The target is the probable chemoreceptor glutamine deamidase CheD from a candidate division TA06 bacterium.

Target sequence: MKIIVHIAEYKIAHNSGILLTNGLGSCVAIALYDGRQKLGGLLHFLLPDSSLSVDVSNPAKFADMGTDQLVYDMLESGANIKNIRAKIVGGANMFSQIRRANYVPIGTRNIEAAKTNLERHGIPIVAEDTGKDFGRSVEFHLDSGILIVKSFKMGVVEL

Starting binder sequence: RKLKLKIKIKDDVDIDDFDLVLDLVEVAVNQFFSDKEDIDISFYKATSLKLDGNIVSFEFEEV

Modelled complex:
Amino acid sequence: MKIIVHIAEYKIAHNSGILLTNGLGSCVAIALYDGRQKLGGLLHFLLPDSSLSVDVSNPAKFADMGTDQLVYDMLESGANIKNIRAKIVGGANMFSQIRRANYVPIGTRNIEAAKTNLERHGIPIVAEDTGKDFGRSVEFHLDSGILIVKSFKMGVVEL
Amino acid sequence: RKLKLKIKIKDDVDIDDFDLVLDLVEVAVNQFFSDKEDIDISFYKATSLKLDGNIVSFEFEEV
């Protein structure tokens, strides 16, 4: 069963589910997987924290709140925190030709926010395909834990 | 195929805060592709970004 994860969303699936997300420019997808339960989730967040938004009612919009909610729901669904592993994808600088002094691109800030919040939960990152200047889309297969990453630059990559 | 987009930066955003404007443009790119079932970002390359007042124009080309 294929489930689309839109920007500022997360979804959880198990066994033979496939979680899909498109539009990973500067946004980051966090894929969490408990291999013993074959239980996983995919979060597509767009902002590192609430400083860029006046509307904070959707936790999945932000790296910190979105990661918290995804982890909580995975545990409520039967995941064991000690078994959860993470893969992260995205965080590109789509317009890398524009250079400004002391500017850290939002894609880079999103990558660092994802890493910070996963570390805060004690969840190891076991693979990543992040940064650079091209967009990506992903398919997350729960029967295996494989995260398929697609881009024009790298073709199809399995994490 | 070429994709052309224009967004209007909201009136309460200081357009002279160029770092913020760049952040908002990057977010708009993600939003555009995430909402499209028939257009996958993995087939597109960013080719242009132009700012004219509070209007930002950007383009992608299918590769």
């Amino acid at each position: 069963m294929k489930i689309i994860v839109h920007i500022a969303e997360y979804k959880i699936a198990h066994n033979s589910g496939i979680l899909l997300t498109n539009g990973l420019g500067s946004c980051v997808a966090i894929a969490l997987y408990d291999g013993r339960q074959k239980l996983g989730g995919l979060l597509h967040f767009l902002l590192p924290d609430s400083s860029l938004s006046v509307d904070v009612s959707n936790p999945a919009k932000f790296a910190d709140m979105g990661t918290d909610q995804l982890v909580y729901d995975m545990l409520e669904s039967g995941a064991n925190i000690k078994n959860i592993r993470a893969k992260i994808v995205g965080g590109a600088n789509m317009f890398s030709q524009i250079r400004r002094a002391n500017y850290v691109p939002i894609g880079t800030r999103n990558i660092e926010a994802a890493k910070t919040n996963l570390e805060r939960h004690g969840i190891p990152i076991v693979a990543e395909d992040t940064g650079k200047d091209f967009g990506r889309s992903v398919e997350f297969h729960l029967d295996s834990g494989i995260l398929i990453v697609k881009s024009f630059k790298m073709g199809v990559v399995e994490l | 195929r070429k994709l052309k987009l224009k967004i209007k930066i909201k009136d309460d955003v200081d357009i002279d805060d160029f770092d913020l404007v760049l952040d908002l443009v990057e977010v708009a790119v993600n939003q555009f592709f995430s909402d499209k079932e028939d257009i996958d970002i993995s087939f597109y390359k960013a080719t242009s970004l132009k700012l004219d007042g509070n209007i930002v124009s950007f383009e992608f080309e299918e590769v």

All structures and binding effects described here are predicted by computation, and none has been measured.

## Mutant 1: N30→S + S34→N

With N30→S + S34→N in the binder's helix, predicted binding stays level. N30 hydrogen-bonds to the backbone of target G25, S26 and C27, and the shorter serine bonds to that of G23 and G25 instead. N34 keeps the serine's bond to the target's I7 backbone and also touches H6. One set of polar contacts seems to replace another, and the starting design remains the running best.

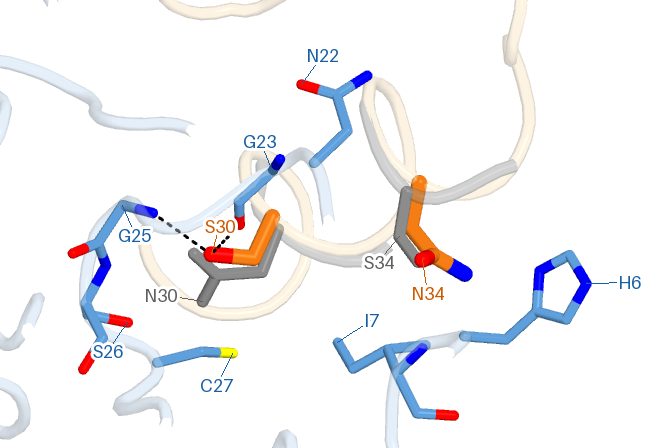
N30→S + S34→N near target H6, I7, G23 and G25 to C27, with old side chains gray, new ones orange and target residues blue. In every panel, a dashed line is a polar contact in that particular model; the text counts only contacts that most of the models share.

## Mutant 2: D19→N

The D19→N mutant is predicted to perform on par with the running best. In the binder's helix, D19 forms a salt bridge with target R100 and rests against Y103. Asparagine keeps the Y103 contact and hydrogen-bonds to R100, which suggests that a neutral polar group can substitute for the charge. The mutation is not kept.

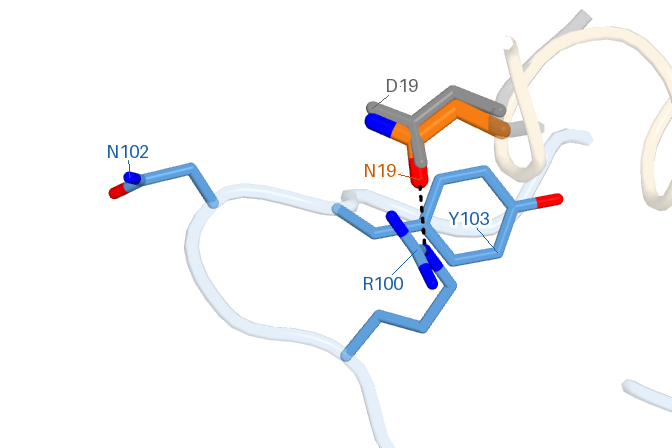
D19→N beside target R100, N102 and Y103.

## Mutant 3: K45→Y + F58→Y

It would seem that K45→Y + F58→Y leaves predicted affinity far lower. On the binder's second strand, K45 lies against target F152, a contact that tyrosine fails to maintain. On the third, Y58 still meets target F95, while binder L22 loses target R100 and Y103. The damage cannot be assigned to either mutation, and both are dropped.

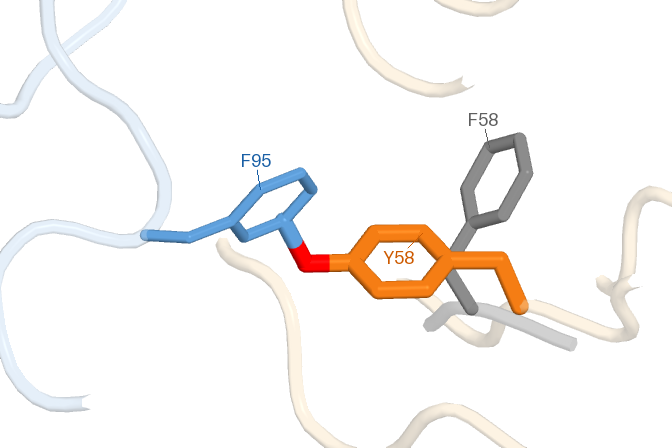
F58→Y beside target F95.

## Mutant 4: F43→L

Given F43→L, modelled binding holds steady. This binder loop residue only grazes target F152, whether it is phenylalanine or leucine, so the aromatic ring probably contributes little. The running best is unchanged.

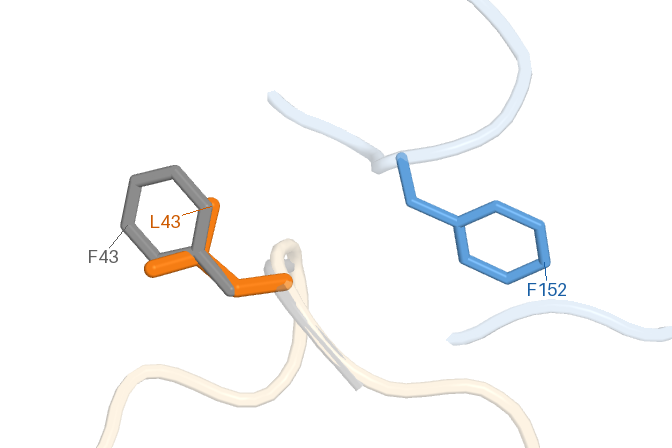
F43→L near target F152.

## Mutant 5: F33→W + A46→Y

The F33→W + A46→Y mutant fares far worse than the running best in the prediction. The backbone of F33, in the binder's helix, hydrogen-bonds to target N22; W33 loses that bond and merely brushes G23. On the second strand, A46 touches target F95, and tyrosine extends to M94 and Q97 as well. Meanwhile, binder N30 loses part of its hold on target G25 and C27. Added bulk at either position may displace the helix, and the pair is discarded.

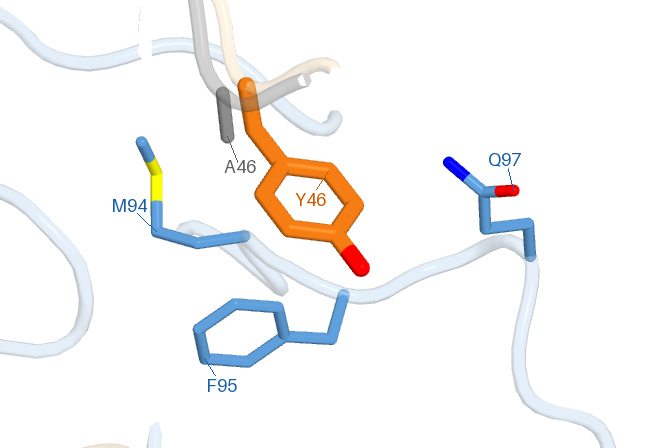
A46→Y beside target M94, F95 and Q97.

## Mutant 6: V25→Y

V25→Y appears to leave computed affinity much lower. From the binder's helix, V25 sits against the ring of target F95, whereas tyrosine finds no stable contact. A compact hydrophobic group likely fits here where a long aromatic one cannot, so valine stays.

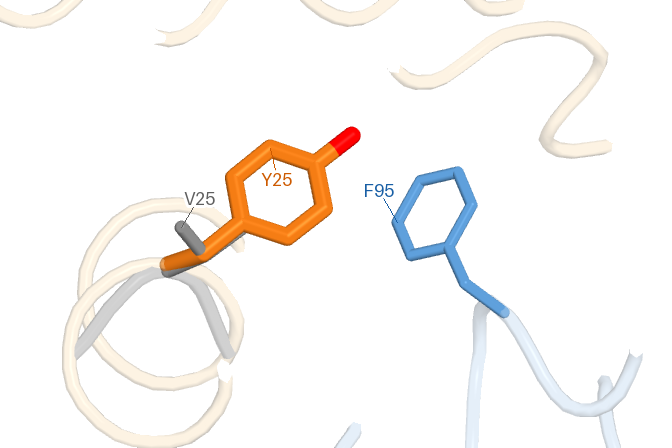
V25→Y beside target F95.

## Mutant 7: D19→V

Predicted binding drops with D19→V. Valine preserves the helix's contact with target Y103 but offers nothing to replace the salt bridge to R100. Since asparagine is tolerated, the likely requirement is a side chain able to accept a hydrogen bond from the arginine. D19 is retained.

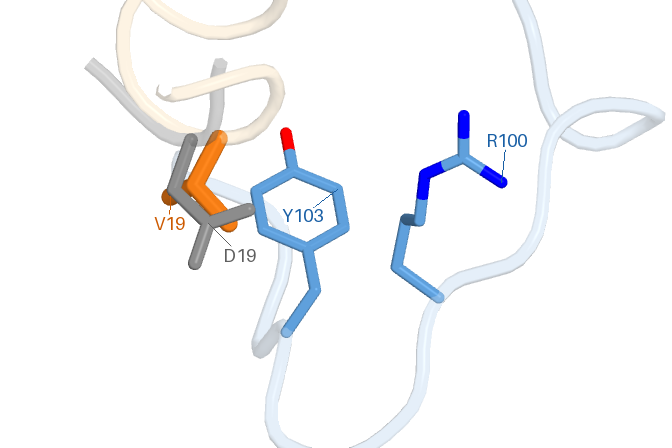
D19→V beside target R100 and Y103.

## Mutant 8: I41→Y

Against the target, the I41→Y mutant is expected to do far worse than the running best. In the binder's loop, I41 nestles against target G23, G135 and R136 while its backbone bonds to N22. Tyrosine lies against G23, G25 and M94 instead, and the bonds from both this position and binder F33 to target N22 disappear. The ring seems too large for the isoleucine's niche, and the mutation is set aside.

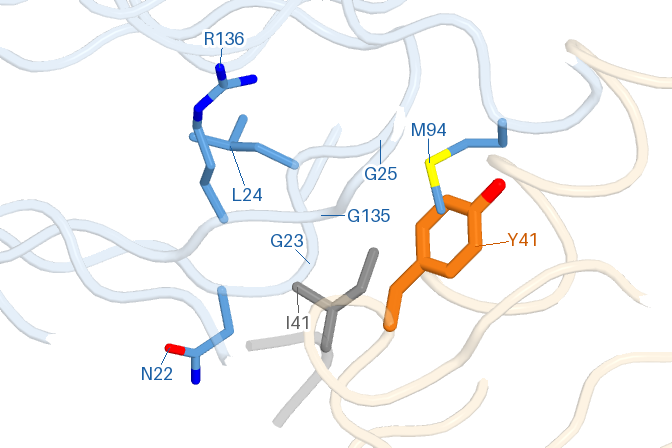
I41→Y among target N22 to G25, M94, G135 and R136.

## Mutant 9: F58→V

It would seem that F58→V leaves predicted affinity higher. Both side chains reach target F95 from the binder's third strand. Binder E26 trades a backbone hydrogen bond with target F95 for packing against it, but this also happens in mutants 5 and 8, so the contacts do not explain the gain. Valine is well suited to strands and may relieve crowding around target F95. This mutant becomes the running best, and V58 is carried forward.

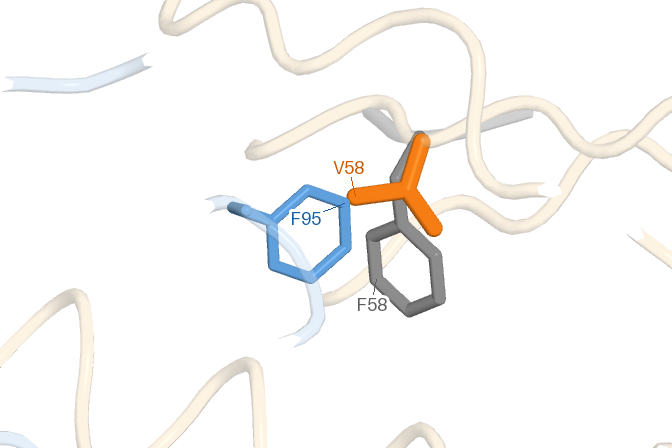
F58→V beside target F95.

## Mutant 10: Y44→V

With Y44→V, modelled binding falls. Neither side chain does more than skim target F152 from the binder's second strand. Elsewhere, however, binder F33 and I39 lose their bonds to target N22, and binder S34 its bond to target I7. The tyrosine may act indirectly by supporting the binder's shape, and it stays.

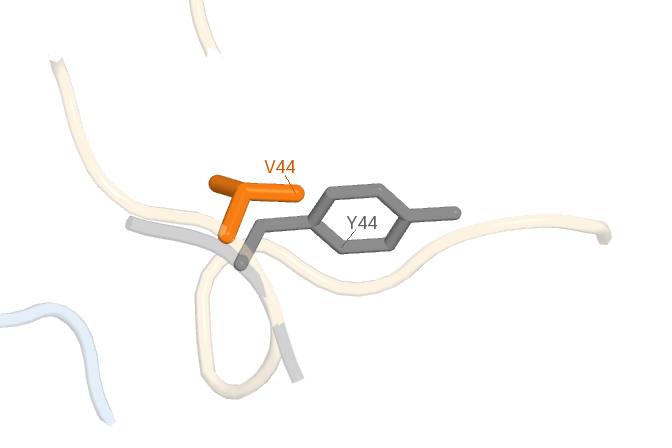
Y44→V, with no target residue close enough to be drawn.

## Mutant 11: F33→I

The F33→I mutant is predicted to perform far worse than the running best. Isoleucine loses the backbone bond to target N22, and binder N30 and S34 lose bonds to target G25 and I7, respectively. Any of these residues can offer a backbone bond, so the phenylalanine side chain probably serves to position this end of the helix. The mutation is dropped.

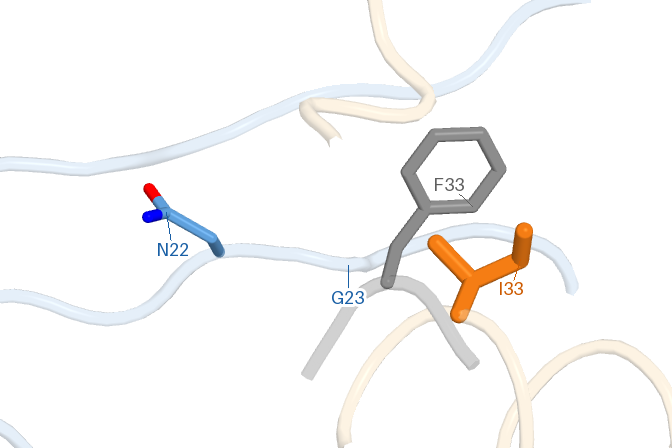
F33→I near target N22 and G23.

## Mutant 12: F33→L

F33→L appears to leave computed affinity far lower. Leucine makes no lasting target contact, and the bonds to target N22 vanish at binder positions 33, 39 and 41. Leucine suits helices better than isoleucine does, so helix preference is an unlikely explanation for both results. The shape of the phenylalanine ring seems to matter, and F33 remains.

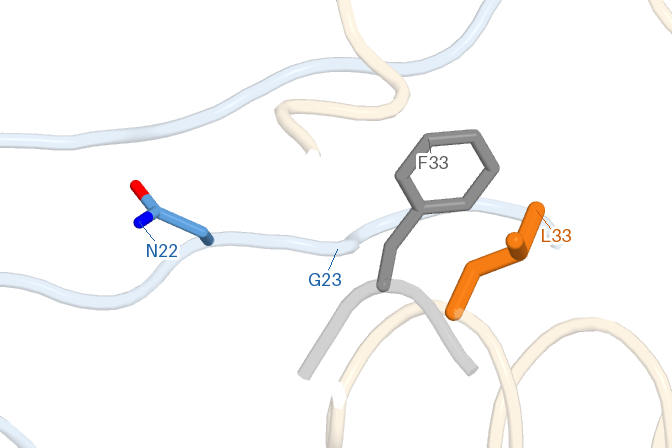
F33→L near target N22 and G23.

## Mutant 13: E37→V + V58→T

Given E37→V + V58→T, predicted binding drops sharply. In the running best, the loop residue E37 has no regular target contact and V58 touches target F95. The mutant cannot be placed on the target with confidence, so its contacts are unknown. Threonine puts a hydroxyl at a hydrophobic position and valine removes a loop charge; either could be responsible, and neither is kept.

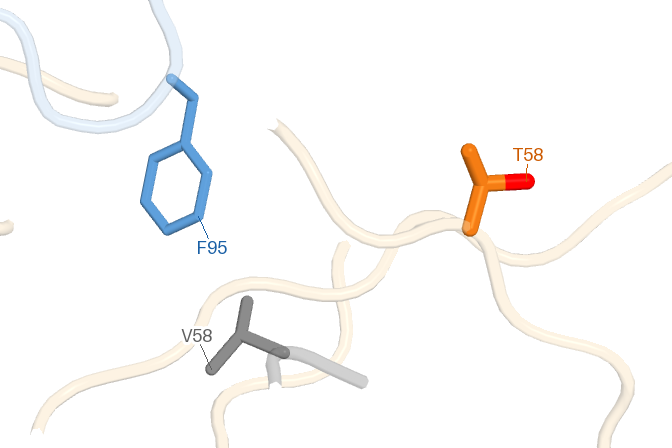
V58→T beside target F95, with the mutant laid onto the earlier design's pose.

## Mutant 14: N30→S + Q31→R

In the prediction, the N30→S + Q31→R mutant outperforms the running best. In the binder's helix, N30 bonds to the backbone of target G25 and S26; serine does so too, adds G23 and still touches C27. Q31 only grazes target I7 in the running best, whereas the longer arginine packs against it. A small hydroxyl plausibly suits this glycine-rich target loop, but S30 brings no gain when paired with N34 in mutant 1, and R31 is not tested alone. The credit belongs to the pair, which joins V58 in the new running best.

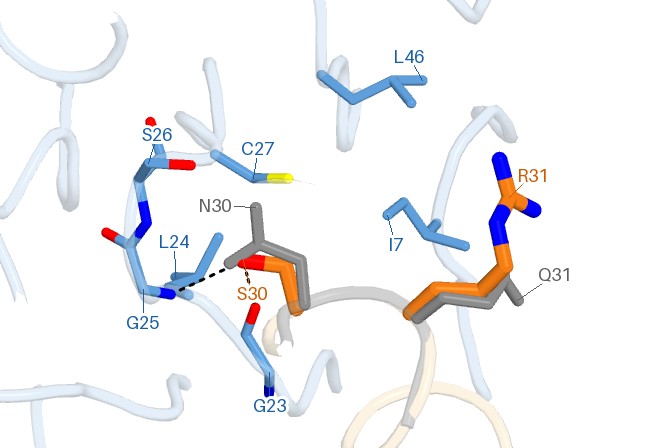
N30→S + Q31→R near target I7, G23 to C27 and L46.

## Mutant 15: F43→R

It would seem that F43→R leaves predicted affinity where it was. Arginine, like phenylalanine and leucine, scarcely reaches target F152 from this loop. Binder D19 and L22 pick up target R99 while some contacts with R100 and Y103 lapse, with no evident net effect. The running best stands.

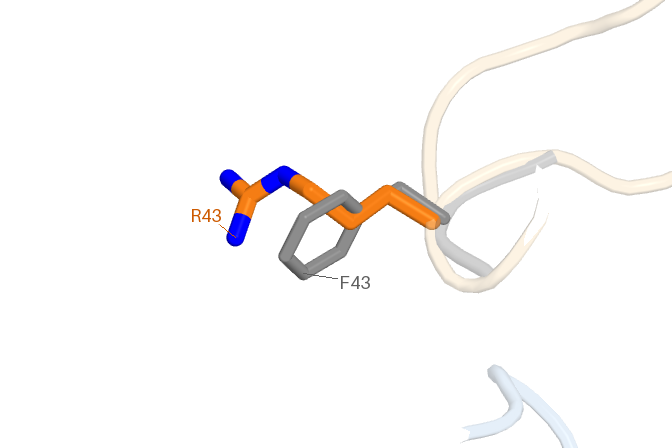
F43→R, with no target residue close enough to be drawn.

## Mutant 16: I41→G

Modelled binding falls steeply with I41→G. Glycine gives up the packing against target G23, G135 and R136 and the backbone bond to N22, while binder S30 loses its bonds to target G23 and G25. Together with the tyrosine result, this suggests that the loop needs a medium-sized hydrophobic anchor. I41 stays.

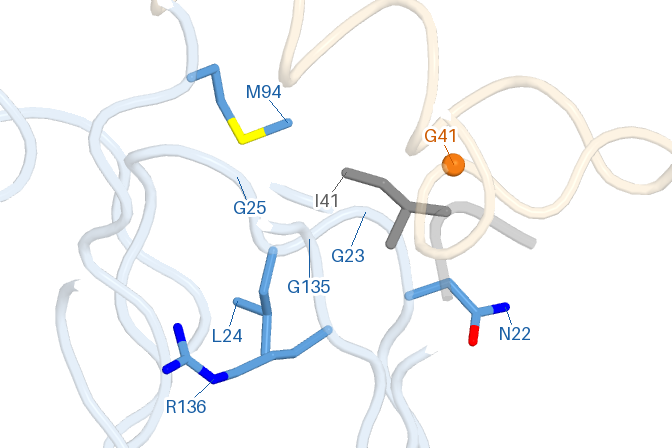
I41→G among target N22 to G25, M94, G135 and R136.

## Mutant 17: E26→Q + F43→R

The E26→Q + F43→R mutant is expected to match the running best. In the binder's helix, glutamine keeps the glutamate's bond to the target's M94 backbone and its contacts with S26 and F95. It loses packing with M94 and I106 but gains a bond to N93. R43 makes no steady contact. Because F43→R alone is neutral, the charge at position 26 appears dispensable. Neither mutation is kept.

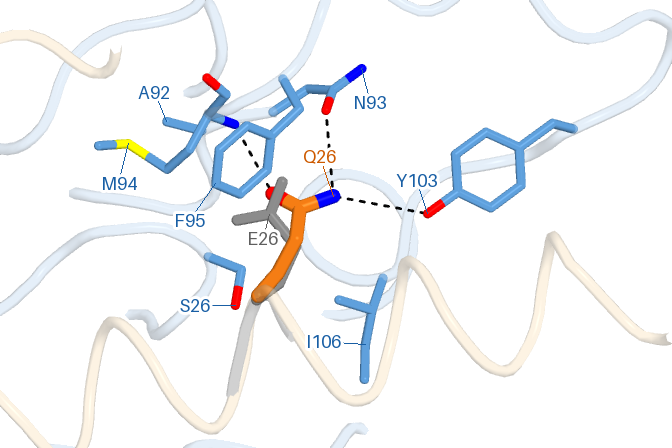
E26→Q among target S26, A92 to F95, Y103 and I106.

## What the predictions favor

The best design overall is mutant 14, which carries N30→S + Q31→R + F58→V and is predicted to bind better than the starting design.

Final binder sequence: RKLKLKIKIKDDVDIDDFDLVLDLVEVAVSRFFSDKEDIDISFYKATSLKLDGNIVSVEFEEV

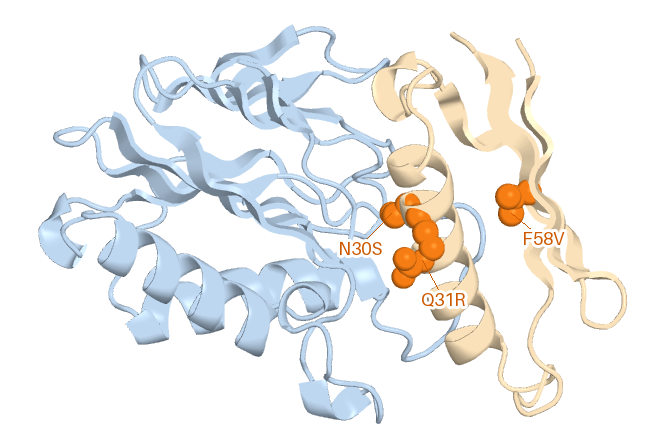
The final complex, with the target pale blue, the binder pale orange and the side chains that differ from the start as orange spheres.

Around target F95, the predictions favor compact hydrophobic side chains, particularly valine at binder positions 25 and 58, alongside the untested V29 and L49. Target R100 is best met by a polar partner at binder position 19, either aspartate or asparagine, and binder position 26 accepts glutamate or glutamine against the target's M94 backbone. Binder S30 and R31 are favored as a pair, facing the target's G23 to C27 loop and I7.

The backbone bonds to target N22 appear to depend on phenylalanine at binder position 33 and isoleucine at 41, with indirect help from Y44. Binder position 43 is permissive. The changes to avoid are tyrosine at 25 or 41, glycine at 41, valine at 19 or 44, and aliphatic replacements at 33, all of which weaken predicted binding.